The starting design is a helical miniprotein of 88 residues, set against the chemotaxis protein CheW from Roseobacteraceae.

Target: MTDSAETQMVLTFALDGETFAIPVGHVDEIIDPLPITRAPNADAFAPGLINVRGAIAPFVDLRHRLGMRPAEVQEASRVLVLDLVVGGEATKVAMLADDVADITETAVADLEAVPELGVRWPIDLIRGVAKKDGALVIVLDVDAAFAPQNLQ

Starting binder: QKEKIKILYIILSFIYPDPEFRILMLAFIDVIDIAEDSEDPEDVIKKIKKRFEKVKEAYKKKNGEDEEVFNEVGETLLELLLQLFFNQ

Computed backbone of the complex, before any changes:
Amino acid sequence: MTDSAETQMVLTFALDGETFAIPVGHVDEIIDPLPITRAPNADAFAPGLINVRGAIAPFVDLRHRLGMRPAEVQEASRVLVLDLVVGGEATKVAMLADDVADITETAVADLEAVPELGVRWPIDLIRGVAKKDGALVIVLDVDAAFAPQNLQ
Amino acid sequence: QKEKIKILYIILSFIYPDPEFRILMLAFIDVIDIAEDSEDPEDVIKKIKKRFEKVKEAYKKKNGEDEEVFNEVGETLLELLLQLFFNQ
């Protein structure tokens, strides 16, 4: 256990029936799905672009990095527009979530390491796991989970 | 201007991280100068397309028969550049 008594506010969302969380400070906005301009021969993690009111951002597929099946837009789907730092620069990226649930408080000290069950997901993408009301919440390492491949 | 170049480079690092598309990235640097110096969007579009044809021919000579893939990537990069510099 860390000595941290800190809590942080996280946004919880669903991917393939699992609940994930990221710190709210990374969430720029939550919008209804917009058309995605697919890029031919694009990396599987970033199959295209999205235009959010004139601002162009890569559209990323976190499900691919988590070893999940591809998703399609559903009625409950939402787009998360995220604020990241990539190559030292403030950068926006967008992702599709199956559902966006709540903003909730989680204690950093209560995050458990990903156990042997973490064989489902790359451990280096996950900060840790928490339990909230009996449910498992997977807290992502945002910098690791959303980093572009081969930035140079 | 430098900010737009950095944004473009970061977007490309997500979508086309593979080094073999590097020649297209280099062509983007040249086109940025064209976009910044021109007052006429139609003229800029013509110059960009002409530049892409030169790059496409160089790619074809070096790599052979993957020109269909190169054309599709080039058109995507053109659209991205136009959106970033001309809000189109």

The binder's first helix lays F14 among target F45, P58, V60, V86, V93 and P148. The following loop runs along target residues 40 to 43, and the fourth helix reaches A39, P40, N41 and I56 of the target. All structures and changes in binding here are computed, not measured.

## Design 1

The binder changes I to V at position 10, Y to F at 16 and P to A at 17. I10 touches target V86, E89 and T91; Y16 hydrogen-bonds to the backbone of target P40; P17 meets target D43 and Q149. The result is a predicted loss. No reliable pose emerges, so the cause is unclear.

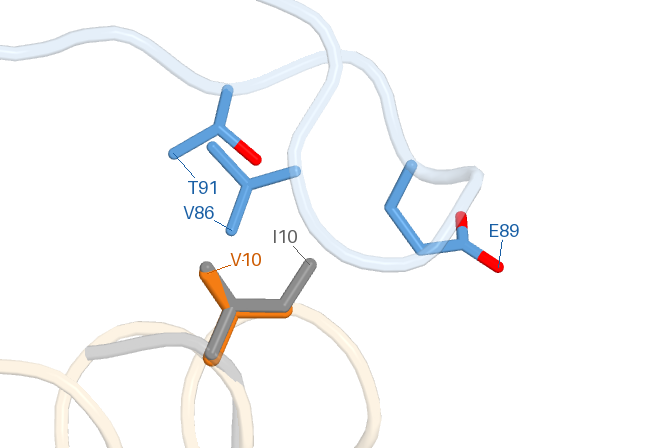
I to V at position 10 beside target V86, E89 and T91, with the old side chain gray, the new orange and target residues blue. The close-ups each come from a single predicted structure, whose polar contacts are dashed; the discussion ignores those that don't recur across predictions.

## Design 2

Next come I to L at position 10, F to H at 14 and Y to L at 16, altering contacts with target V86, P58 and P40 respectively. Predicted binding falls sharply, with no dependable pose. Polar histidine may suit the greasy pocket around position 14 poorly.

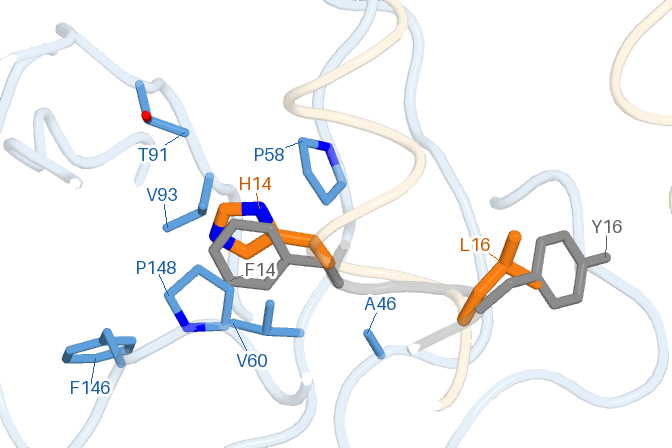
F to H at 14 and Y to L at 16, with target P58, V60 and F146.

## Design 3

This design has F to K at position 14, P to A at 17, V to A at 69 and E to R at 79. Besides the pocket and loop contacts, V69 touches target N41 and E79 grazes target T37. A large predicted loss follows. The pose is uncertain, but burying lysine's charge would be costly.

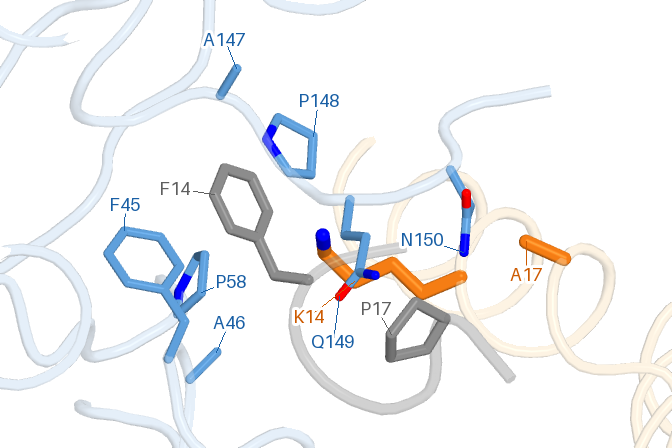
F to K at 14 and P to A at 17, overlaid on the earlier pose near target F45, P58 and Q149.

## Design 4

The substitutions are K to R at position 6, I to M at 10, F to Y at 14 and L to I at 80. K6 forms a salt bridge with target E89, I10 and F14 share target V86, and L80 touches target I56. Together they are predicted to improve binding, and all carry forward.

R6 keeps the bridge, M10 rests on target V86 and T91, and I80 shifts to target L49. Y14 stays in the pocket and hydrogen-bonds to the backbone of target F146. That bond plausibly helps, though no substitution is tested alone.

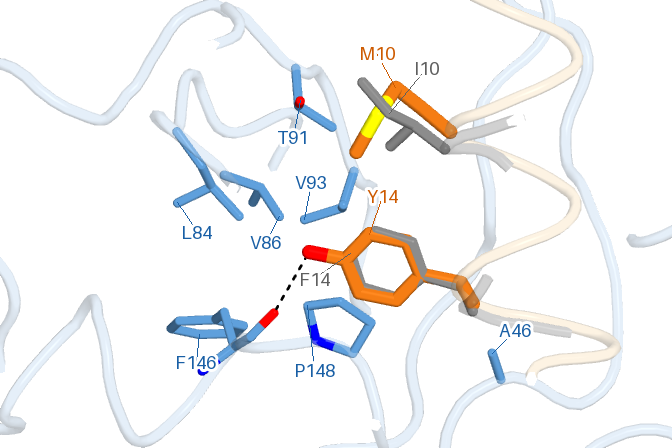
F to Y at 14 and I to M at 10, with target V86, T91 and F146.

## Design 5

Here the binder takes R to T at position 6, Y to M at 14, V to K at 73 and I to L at 80. These touch the target at E89, the pocket, P40 and N41 (lightly), and L49 respectively. This is predicted to impair binding severely, and no convincing pose appears. Losing both the ring and the bridging charge may be responsible.

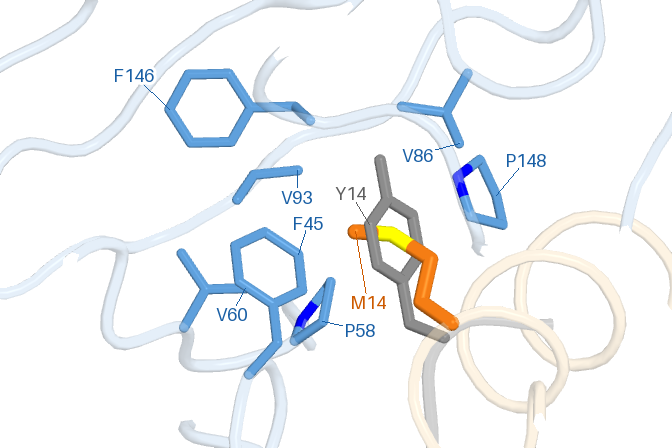
Y to M at 14, with target F45, P58 and F146.

## Design 6

Now come R to W at position 6, Y to F at 16 and E to L at 72. The old side chains make polar bonds to target E89, P40 and N41 respectively. The outcome is a predicted loss. The replacements still touch the target but cannot make those bonds, a likely cost on this polar rim.

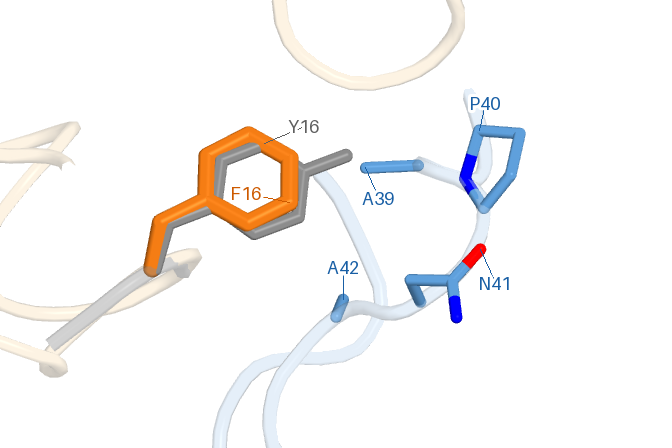
Y to F at 16, with target P40, N41 and A42.

## Design 7

The substitutions are I to L at position 15, E to Q at 75 and L to V at 84. I15 touches target A42, G48 and L49, binder L84 touches target I56, and E75 has no lasting contact. A predicted gain makes this the best design so far.

L15 keeps its backbone hydrogen bond with target D43 and trades G48 for A39 and P58, while V84 still meets I56. Leucine's branching may fit this nonpolar patch better.

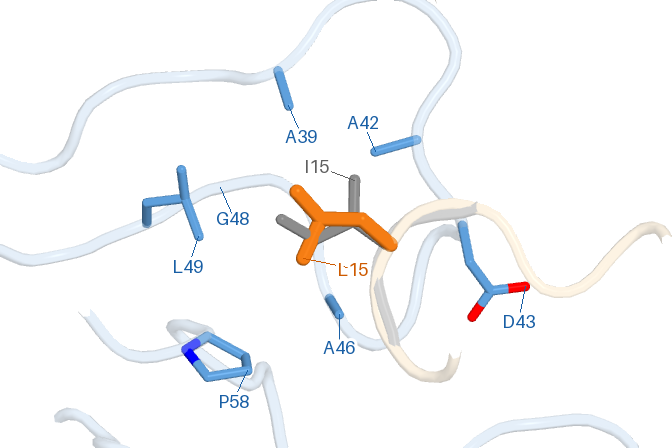
I to L at 15, with target A39, L49 and P58.

## Design 8

The binder changes R to L at position 6, Y to K at 14, Y to S at 16 and D to E at 18. The first three bond to target E89, F146 and P40; D18 brushes target N150. The predicted loss is large. No trustworthy pose remains, perhaps because several anchors go at once.

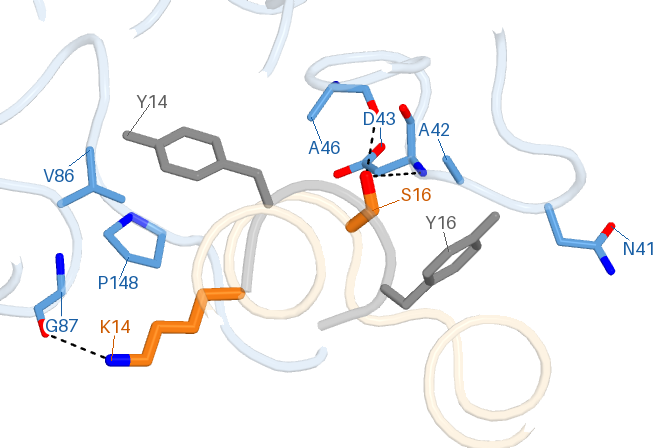
Y to K at 14 and Y to S at 16, with target N41, A46 and P148.

## Design 9

This design makes I to L at position 7, Y to D at 14 and L to M at 15. I7 skims target I56, while Y14 and L15 flank target P58. Binding is predicted to suffer badly. The placement is unresolved, but a short, charged aspartate seems ill suited to the pocket.

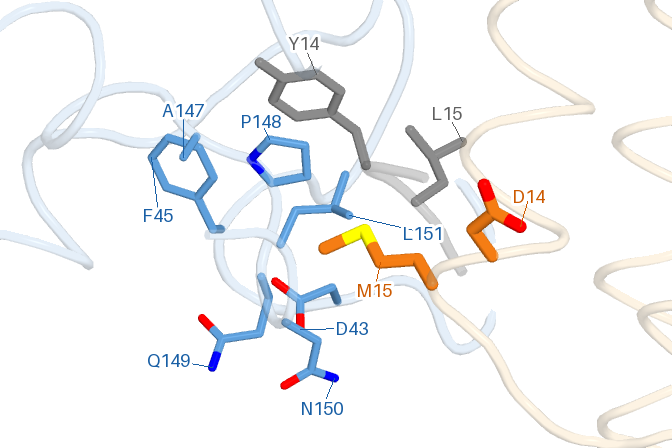
Y to D at 14 and L to M at 15, overlaid on the earlier pose near target D43, F45 and P148.

## Design 10

Next are I to Y at position 7, Y to V at 14 and V to L at 69, which adjoin target I56, the pocket and target N41 respectively. A steep predicted loss results, without a reliable pose. Valine is hydrophobic but probably too small to replace the ring.

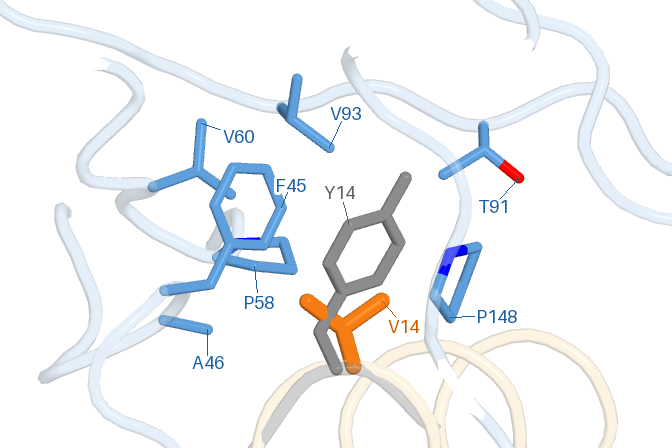
Y to V at 14, with target F45, P58 and V93.

## Design 11

The substitutions are Y to F at position 16, I to P at 23 and L to A at 77. Only Y16 steadily contacts the target, at P40, N41 and A42. The set is predicted to improve binding and becomes the best design so far.

F16 keeps target N41 and A42 but loses the hydrogen bond, and P23 and A77 stay off the interface. The contacts do not explain the gain. F16 also appears in designs 1 and 6, so its companions probably matter.

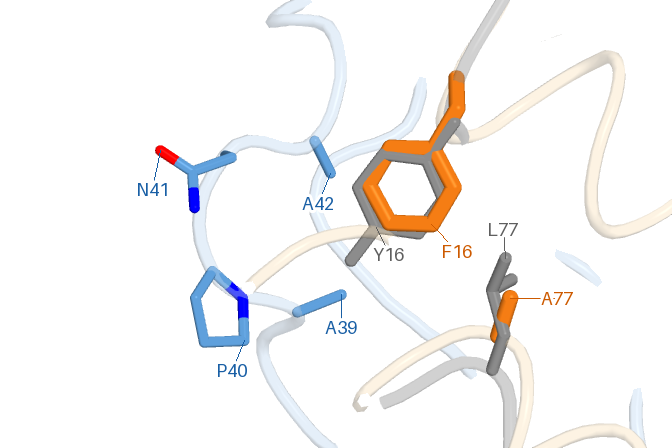
Y to F at 16 and L to A at 77, with target P40, N41 and A42.

## Design 12

Here we have Y to L at position 14, F to L at 16 and V to T at 69. Y14 fills the pocket, and the others touch target N41. Predicted binding drops heavily, and the pose is uncertain. Leucine may be unable to cover the surfaces that flat rings do.

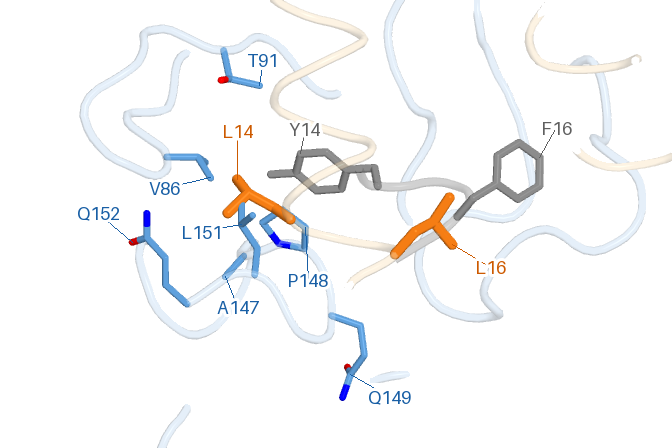
Y to L at 14 and F to L at 16, overlaid on the earlier pose near target V86, T91 and P148.

## Design 13

The binder takes S to N at position 13, L to V at 24 and I to L at 32. S13 grazes target P148; the others make no lasting contact. Predicted binding is essentially unchanged, and the substitutions are not kept. N13 hydrogen-bonds to target N150, perhaps merely replacing a bond to water.

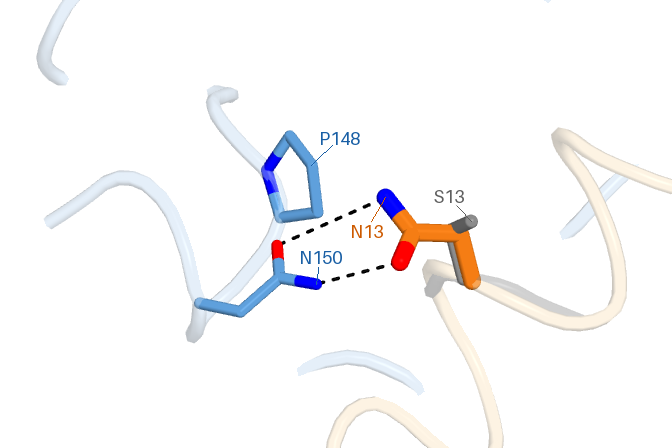
S to N at 13, with target P148 and N150.

## Design 14

Now come A to I at position 35, V to E at 69 and N to D at 71. Only V69 holds a target contact, with N41. This is predicted to impair binding. E69 only brushes N41, and the added negative charge may be unwelcome near the target's acidic D43.

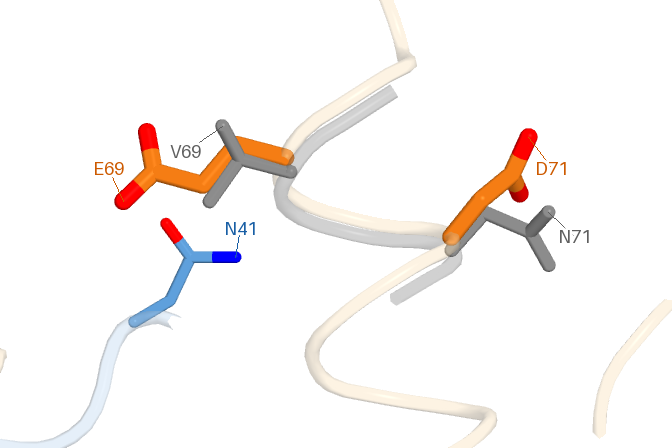
V to E at 69 and N to D at 71, with target N41.

## Design 15

The substitutions are M to T at position 10, V to E at 69 and Q to N at 88. M10 touches target V86 and T91, V69 meets target N41, and Q88 skims target G54. They bring a predicted loss. E69 keeps its contact this time, but T10 no longer reaches V86, so reduced nonpolar coverage may contribute.

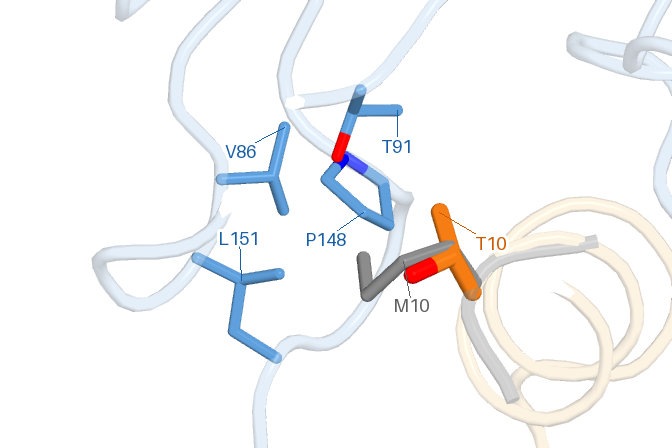
M to T at 10, with target V86 and T91.

## Design 16

This design has I to W at position 7, M to V at 10, V to Q at 69 and Q to Y at 88, beside target I56, V86, N41 and G54 respectively. The predicted loss is large. V10 and Q69 retain their contacts, and Y88 has no steady partner. W7 settles on target I56 while binder I11 and V84 lose it, suggesting that the bulky ring crowds them out.

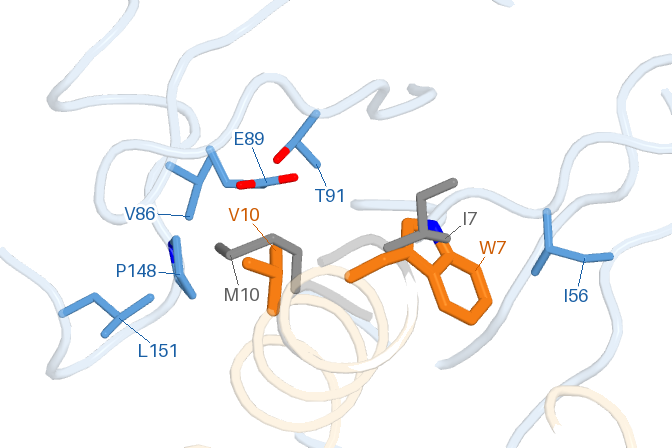
M to V at 10 and I to W at 7, with target I56, V86 and T91.

## What the target wants

Design 11 is the best overall, with a confidently modelled interface and a large predicted gain over the start. It carries the substitutions from designs 4, 7 and 11.

Final binder: QKEKIRILYMILSYLFPDPEFRPLMLAFIDVIDIAEDSEDPEDVIKKIKKRFEKVKEAYKKKNGEDEEVFNEVGQTALEILLQVFFNQ

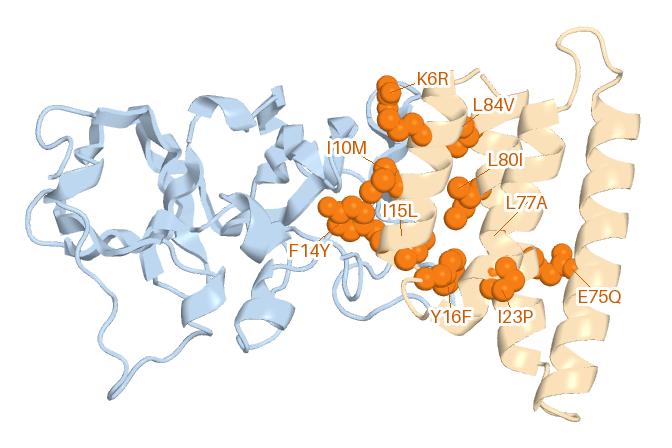
The final complex, with the target pale blue, the binder pale orange and changed side chains as orange spheres.

The predictions favor tyrosine at binder position 14, filling the nonpolar pocket and bonding to the backbone of target F146. Around it they favor methionine at 10 against target V86, leucine at 15 against target L49, and a positive charge at 6 for target E89. Along the target's N41 loop, the best design uses an aromatic ring at 16, valine at 69 and a hydrogen-bonding glutamate at 72. Binder I11, I80 and V84 cover target I56 and L49 with modest hydrophobic side chains.

Above all, the predictions argue against anything other than phenylalanine or tyrosine among the residues tried at 14. They also discourage removing the charge at 6, replacing V69 and adding bulk at 7. Since substitutions always come in groups, each preference remains an inference.